# Mutating a nanobody against a fibroleukin-like protein from Scomber

Target, the Scomber fibroleukin-like protein or a domain of it: MEQHGGGWTVLQNRQDGSVSFNRTWAQYRAGFGELDGEFWLGNDMINLLTRDREMMLFVELVDFEGGMGYAQYDHFRVSSERLRYKLSVRGYSGTAGDSFTYSRSYDHNNRWFTTPDRDHDRYPSGNCGAYYSSGWWFDACMAANLNGRYYTGRYKGIRDGIFWGTWHNISTEYYPTNDRQSFKSVRMMIRPKGFTP

Starting nanobody, numbered sequentially along the chain: DVQLQESGGGSVQAGGSLTLSCTASGLRVRYTIMGWYRQAPGKERELIATITSLGYANYKDSVQGRFIITRDNTGDNTKSTVTLQMNRLKPEDTAVYYCNTFDALYQISTWGQGTRVTVSS

This is the structural model for those sequences.
């Protein structure tokens, strides 16, 4: 990846909804989608890449109204499957706001990965992955979900789209609405800390 | 760079079995996802099976339960051999099968030359 000074490894790409992210634990583990299109790299590989070297994370966001922004984290690591692919993320900077560590009630840092078929979230009576049709580091449930359902423009119902709470003005109280926005494109990318081109 | 050697393939009657093999060599083989694509005449190339360096496999629905992909990493992290055991073959499995390695760090695919599989009715 040559953008933003080069040397980026793409973990996830959303652009057109051609690939479903409503996938099982096994599929999120191994990766899925099209490497030249929409994809998830795979939790095993993300673990290996972030375990062997200290990595930074760059999240690139584009909405359907021409809004463009990013979130950058100086530290990004995903643990092994035995440790439920726990997320470690810190050192936020950027224009999009910090939705990984939004509040004590909505904190994705140090959470385990959850999929529709494997519940590791903090929601006591349900599966956030099943409810939001995606795999993610759910709390109870989220301030961010970049693996949400791809919508072309606005959508109605529950907040199951591609979501970044500091961009989408999340409230601390759940309230269904008829008019939600998602993202036109999303990329999650990593690079070794201290990389020079 | 990752280099590939493919072997296997050929012709078989419907209901038969064939084995494909692909060996990847190179310094970054531990960071690869390996798999098989196939391309039937007049159709687009399609992914049929993948396997991670830790041995976790995924399959396209049309081959699930019939095809088995395995990966053997030989002792020095510089070689991996992936084997696709194709059972209960059908005429619609006729295609050229391509081994693929995806280097996750540099995000570069390396493709094999292709191996013809023909399944006659």
């Amino acid at each position: 990846m040559e953008q933003h000074g080069g040397g980026w490894t793409v973990l996830q790409n959303r652009q057109d909804g051609s690939v479903s992210f409503n996938r099982t634990w096994a599929q999120y583990r191994a990766g899925f989608g099209e490497l030249d299109g929409e994809f998830w790299l795979g939790n095993d590989m993300i673990n290996l890449l972030t375990r062997d070297r200290e990595m930074m994370l760059f999240v690139e966001l584009v909405d359907f109204e021409g809004g463009m922004g990013y979130a950058q984290y100086d530290h990004f690591r995903v643990s092994s499957e035995r440790l439920r692919y726990k997320l470690s993320v810190r050192g936020y900077s950027g224009t999009a706001g910090d939705s990984f560590t939004y509040s004590r009630s909505y904190d994705h840092n140090n959470r385990w990965f959850t999929t529709p078929d494997r519940d590791h979230d903090r929601y006591p009576s349900g599966n956030c992955g099943a409810y939001y049709s995606s795999g993610w580091w759910f709390d109870a449930c989220m301030a961010a979900n970049l693996n949400g359902r791809y919508y072309t423009g606005r959508y109605k119902g529950i907040r199951d789209g591609i979501f970044w709470g500091t961009w989408h003005n999340i409230s601390t109280e759940y309230y269904p609405t008829n008019d939600r926005q998602s993202f036109k494109s999303v990329r999650m990318m990593i690079r070794p800390k201290g990389f020079t081109p | 760079d990752v280099q590939l050697q493919e072997s296997g393939g050929g012709s078989v009657q419907a209901g038969g079995s064939l084995t494909l093999s692909c060996t990847a060599s190179g310094l970054r083989v531990r960071y690869t996802i390996m798999g098989w694509y196939r391309q039937a005449p007049g159709k687009e190339r399609e992914l049929i099976a993948t396997i991670t360096s830790l041995g976790y496999a995924n399959y396209k629905d049309s081959v699930q339960g019939r095809f088995i992909i395995t990966r053997d990493n030989t002792g020095d992290n510089t070689k991996s051999t992936v084997t696709l055991q194709m059972n209960r073959l059908k005429p619609e499995d006729t295609a050229v099968y391509y081994c693929n390695t995806f280097d996750a760090l540099y995000q570069i695919s390396t493709w094999g030359q292709g191996t013809r599989v023909t399944v006659s009715s």

All structures and outcomes here were computed rather than measured, so every statement about binding is a prediction drawn from a modeled interface.

## Round 1: Y31→F and Q107→L

Y31→F removed a hydroxyl from the binder's CDR1, and Q107→L replaced an amide in CDR3 with a hydrocarbon. The starting design, the first parent, had no reliable placement on the target, so neither old residue had known partners. The pair was predicted to be deleterious and was discarded. The variant's placement was also uncertain, leaving no contacts to explain the result.

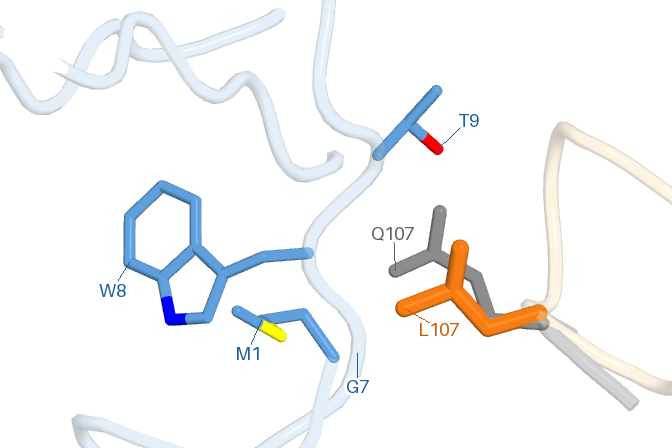
Q107→L near target M1, G7, W8 and T9, with the old binder laid onto the new pose, the old side chain gray, the new one orange and target residues blue. Each close-up shows one of several predicted models, with close polar atoms joined by dashes; the text counts only contacts that most of the models share.

## Round 2: L105→E

This mutation put a negative charge in place of a CDR3 leucine whose partners were unknown. Predicted binding was weaker, and the leucine stayed. Glutamate is costly to bury, but without a dependable model of the complex that explanation remained a guess.

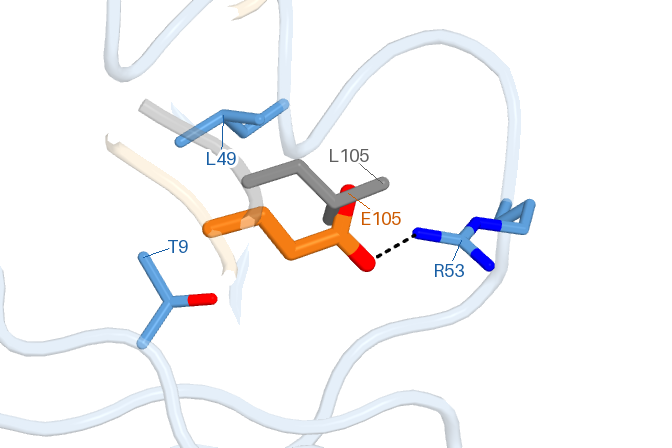
L105→E with target T9, L49 and R53.

## Round 3: Y31→H and Y56→F

Two binder tyrosines without established contacts were changed, Y31 to a smaller, polar ring and Y56, in CDR2, to a ring lacking the hydroxyl. The variant came out behind in the prediction and was dropped. Its position on the target was unresolved, and the two effects could not be separated.

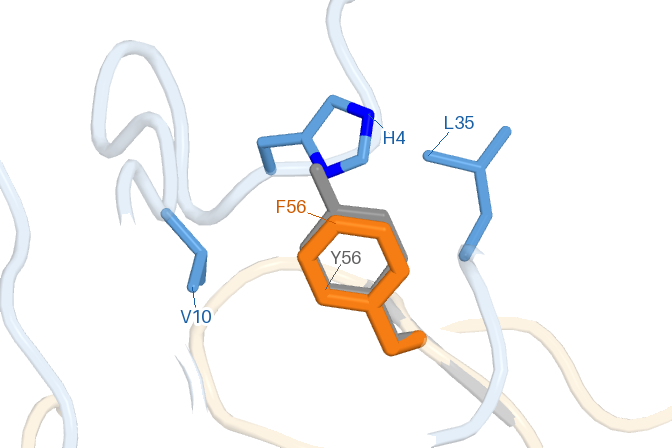
Y56→F near target H4, V10 and L35, with the old binder laid onto the new pose.

## Round 4: T32→R and Y56→F

Y56→F was next paired with a long, positively charged replacement for T32 in CDR1, again with no known contacts to lose. The combination was computed to be unfavorable, and the parent stood. No trustworthy interface emerged. Y56→F had now appeared in two losing variants, but never alone.

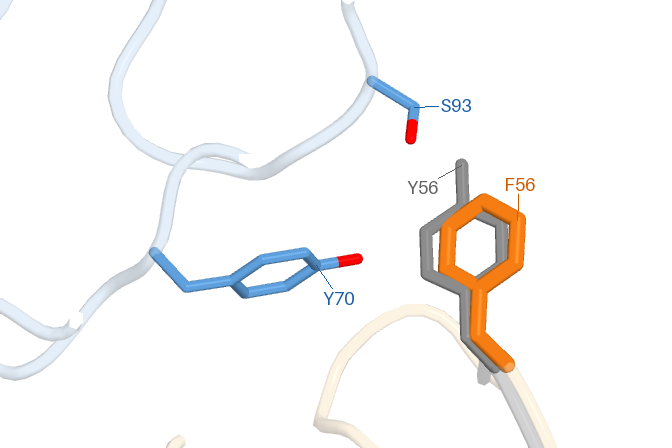
Y56→F near target Y70 and S93, with the old binder laid onto the new pose.

## Round 5: L54→H and N58→M

In CDR2, one position became more polar and the other more hydrophobic. Neither L54 nor N58 had an assignable partner. Together the mutations were predicted to be harmful and were set aside. The binder still lacked a settled position, so no structural cause could be given.

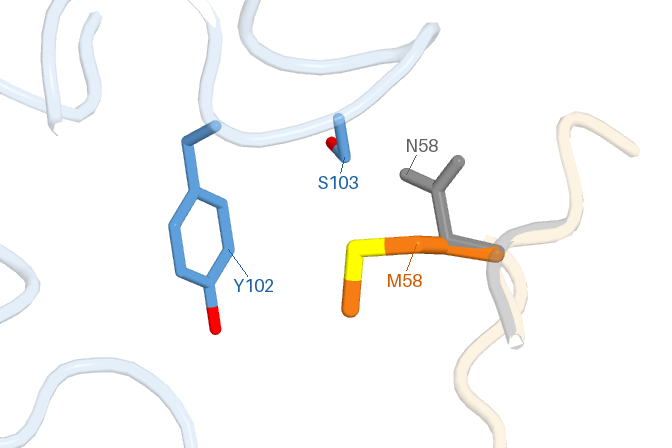
N58→M near target Y102 and S103, with the old binder laid onto the new pose.

## Round 6: A104→N

A small CDR3 alanine, its surroundings still unknown, gave way to a larger, polar amide. Predicted binding weakened, and alanine was retained. The position may prefer a small or nonpolar residue, although the uncertain model could not show why.

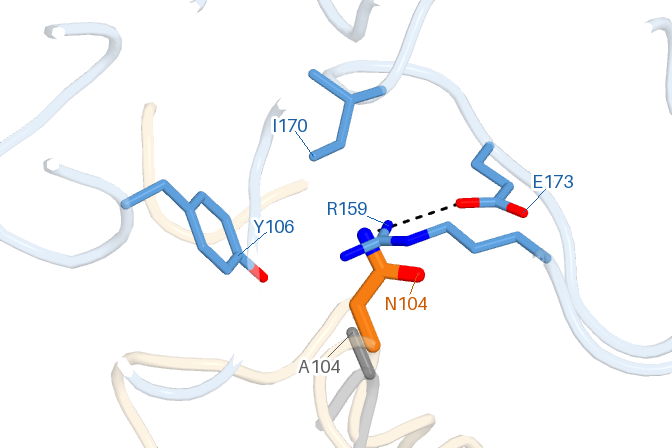
A104→N near target Y106, R159, I170 and E173, with the old binder laid onto the new pose.

## Round 7: R30→E

This mutation reversed the charge of the binder's R30, a CDR1 residue with no defined partner. It was predicted to be strongly beneficial, and the variant became the parent.

The nanobody now had a credible placement, with E30 lying against L48 on a target helix. Glutamate's methylene groups can rest on a leucine while its carboxylate stays in water. That contact hardly explained so large a gain, however; removing arginine's bulk or positive charge may have mattered as well.

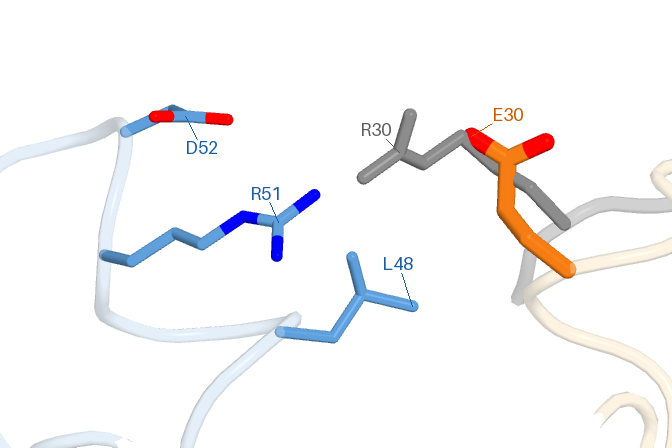
R30→E with target L48, R51 and D52.

## Round 8: Y31→K

The binder's Y31 rested against target L48 and L49, and lysine replaced its ring with a flexible, charged chain. The mutation was predicted to be neutral, so the parent was unchanged.

K31 touched L49 but not L48. Elsewhere, binder I33 gained contact with target M45, and binder Y56 with target D44. Lysine's hydrocarbon stem probably did part of the ring's job, and the added contacts may have made up the difference.

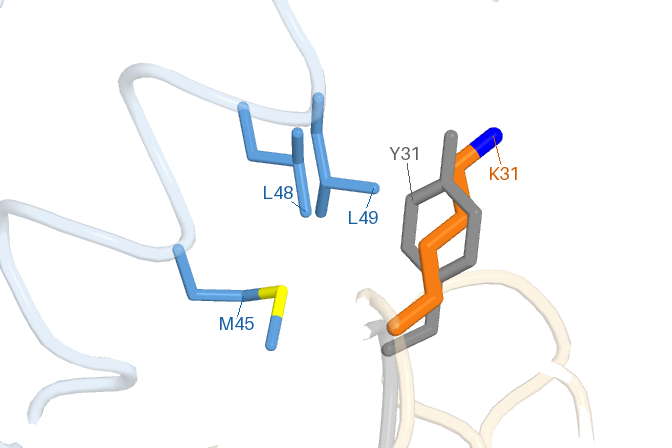
Y31→K with target M45, L48 and L49.

## Round 9: R28→T and L54→F

The binder's R28, in CDR1, had no lasting contact with the target, while L54 only grazed target D44. Threonine and phenylalanine in their places gave stronger predicted binding, and both were carried forward.

T28 also stayed clear of the target, but F54 lay across the helical residues D44, M45 and L48. Binder Y56 gained packing and a hydrogen bond with D44, while binder T52 lost its packing against target A30. The broad ring plausibly covered this largely nonpolar patch better than leucine, though a contribution from R28→T could not be excluded.

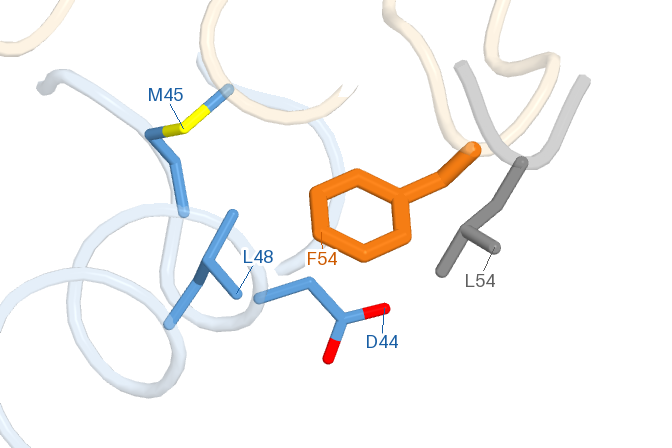
L54→F with target D44, M45 and L48.

## Round 10: M34→L and T52→N

M34→L altered a CDR1 residue that did not engage the target, and T52→N a CDR2 residue that just brushed target A30. The pair was predicted to be helpful and formed the next parent.

L34 made no steady contact either, whereas N52 hydrogen-bonded to the backbone of A30. Asparagine's amide reaches farther than threonine's hydroxyl, which may have allowed the bond. L34 could also have acted within the nanobody, so the credit remained shared.

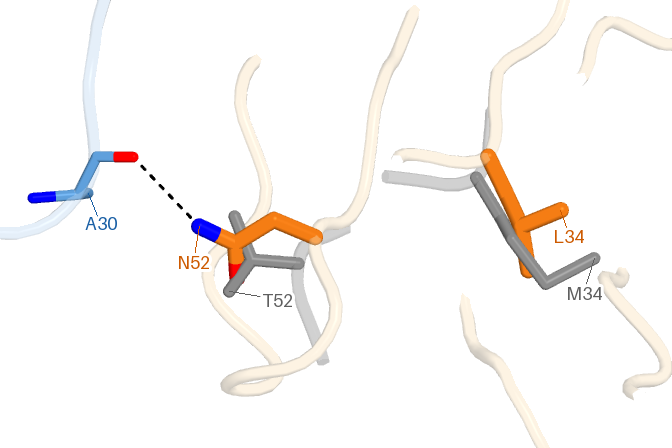
T52→N and M34→L, with target A30.

## Round 11: N52→F, S53→P and L105→G

In the parent, N52 bonded to the backbone of target A30, and S53, also in CDR2, lightly touched target M45. Binder L105 packed against target L49 and used its own backbone to hydrogen-bond to T9. Changing all three was computed to be highly unfavorable, and the variant was rejected.

F52 met A30 and M45, and P53 met M45, but position 52 lost its hydrogen bond. G105 kept the backbone bond to T9 while giving up L49, and binder E30 lost L48. The new nonpolar contacts apparently could not repay these losses. Proline's rigidity or glycine's flexibility may also have disturbed the loops.

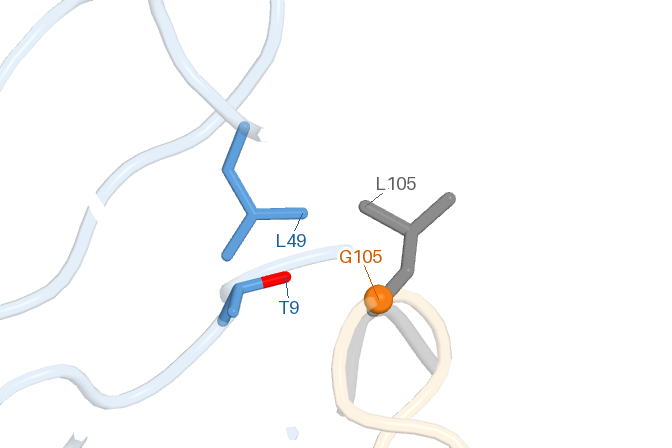
L105→G with target T9 and L49.

## Round 12: A57→T and S109→H

Neither A57 in the binder's CDR2 nor S109 in CDR3 made persistent contact with the target. Enlarging them to threonine and histidine was predicted to be neutral, and the parent remained in place.

T57 found no partner, but H109 pressed against D36 in a target loop and hydrogen-bonded to it. Histidine suits a carboxylate chemically, yet an exposed bond may gain little over the bonds to water that it replaces.

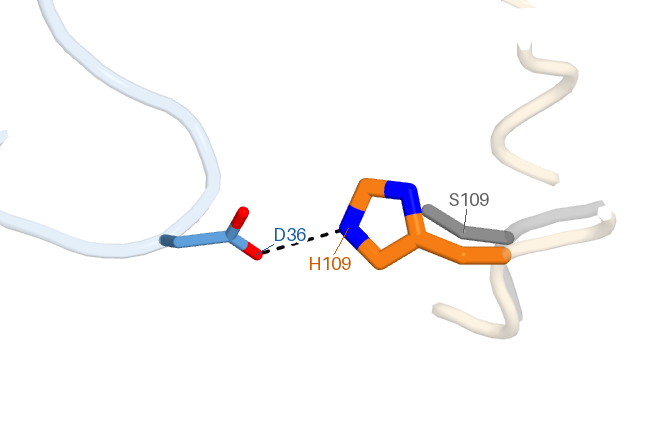
S109→H with target D36.

## Round 13: A57→T, Y106→T and S109→H

The same two mutations were combined with Y106→T in CDR3. Like A57 and S109, the binder's Y106 had no stable target partner. This variant came out ahead in the prediction, and all three mutations entered the parent.

H109 again bonded to D36, while T57 and T106 remained unengaged. Only Y106→T distinguished this variant from the previous one, so it appeared to supply the gain, at least in this background. Contacts did not explain it. A β-branched residue may have helped shape the loop between binder L105 and Q107.

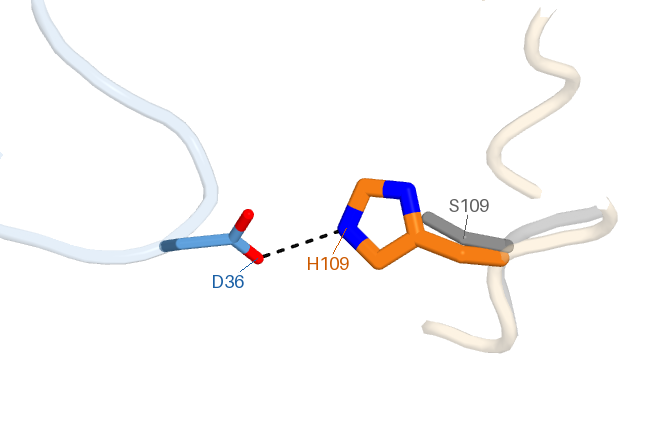
S109→H beside target D36.

## Round 14: N52→M and Q107→S

In this parent, N52 only skimmed target A30. Binder Q107 lay along the target strand at T9 and V10 and hydrogen-bonded to the V10 backbone. With methionine and serine substituted, predicted binding was much weaker, and neither was kept.

M52 reached target L41 and M45, S107 hydrogen-bonded to T9 and the W8 backbone, and binder L105 gained contact with target R53. Serine was probably too short to replace glutamine's packing along the strand. Alternatively, position 52 may tolerate large hydrophobic residues poorly, as round 11 also suggested.

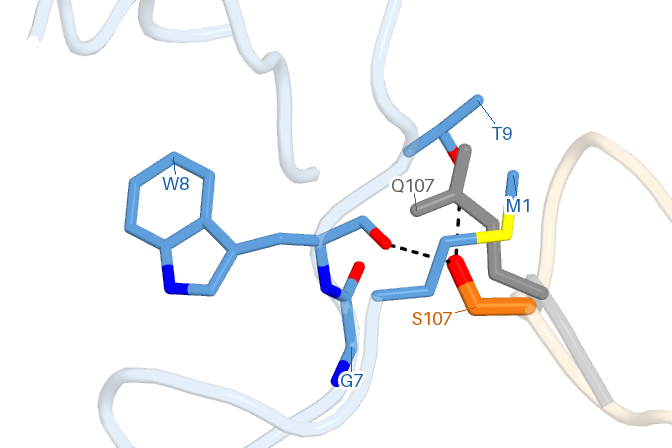
Q107→S near target M1, G7, W8 and T9, with the old binder laid onto the new pose.

## Round 15: Y31→F and F54→L

Y31→F took the hydroxyl from the binder ring covering target L48 and L49. F54→L restored the original leucine in place of the ring spanning D44, M45 and L48. The pair was predicted to be severely deleterious and was discarded.

F31 preserved tyrosine's contacts, but L54 reached only D44, and binder E30 lost L48. Uncovering M45 and L48 was the likelier cause, consistent with round 9, although neither round changed position 54 alone.

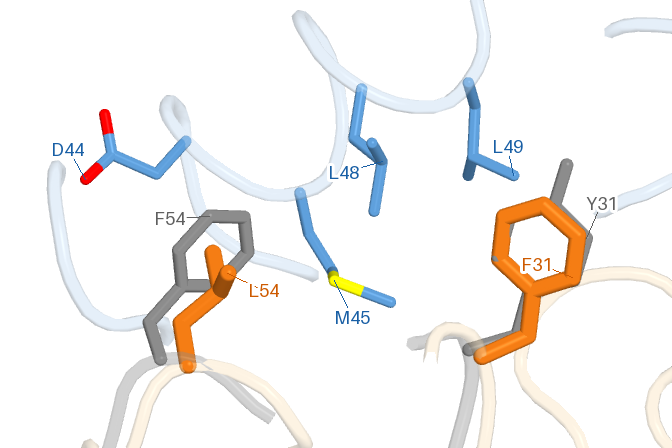
Y31→F and F54→L with target D44, M45, L48 and L49.

## Round 16: D103→N and H109→S

D103→N removed a charge from a CDR3 residue with no steady target contact, and H109→S removed the ring bonded to target D36. The changes were predicted to be harmless but offered no gain, so the parent was retained.

Neither new residue engaged the target. As in round 12, the D36 bond seemed to contribute little, unless D103→N masked its loss.

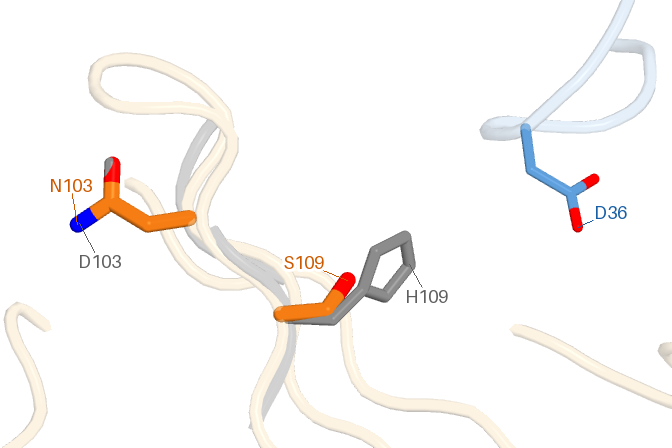
H109→S and D103→N, with target D36.

## What the predictions favor against this target

The best design came from round 13 and carried R28→T, R30→E, M34→L, T52→N, L54→F, A57→T, Y106→T and S109→H. Its predicted binding was far stronger than the starting design's, and its interface was modeled with confidence.

Final sequence: DVQLQESGGGSVQAGGSLTLSCTASGLTVEYTILGWYRQAPGKERELIATINSFGYTNYKDSVQGRFIITRDNTGDNTKSTVTLQMNRLKPEDTAVYYCNTFDALTQIHTWGQGTRVTVSS

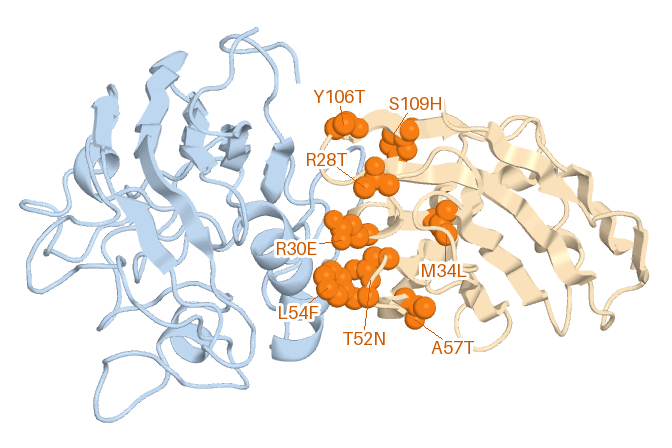
The final complex, with the target pale blue, the binder pale orange and side chains that differ from the start as orange spheres.

Above all, the predictions favored covering the target's helical patch of D44, M45, L48 and L49. The binder did so with an aromatic F54, a small A104 against M45, a hydrophobic L105 against L49, and Y31, where lysine was also tolerated. At binder position 30, beside L48, glutamate was strongly preferred to arginine.

Around that patch, binder Y56 lay against target R29, A30 and D44 and hydrogen-bonded to D44, while N58 bonded to the backbone of target G31. Binder I33 and F102 gave target L35 nonpolar partners. The long amide of Q107 and the backbone of L105 held the target strand at T9 and V10. The bond from binder H109 to target D36 appeared optional, and threonine was preferred to tyrosine at binder position 106.

The predictions argued against glutamate at binder position 105 and asparagine at 104. They also disfavored combinations that shrank F54, L105 or Q107, removed the Y56 hydroxyl, or put a large hydrophobic residue at position 52. New contacts alone did not ensure a predicted gain, and the favored designs kept the helical patch covered and the strand engaged.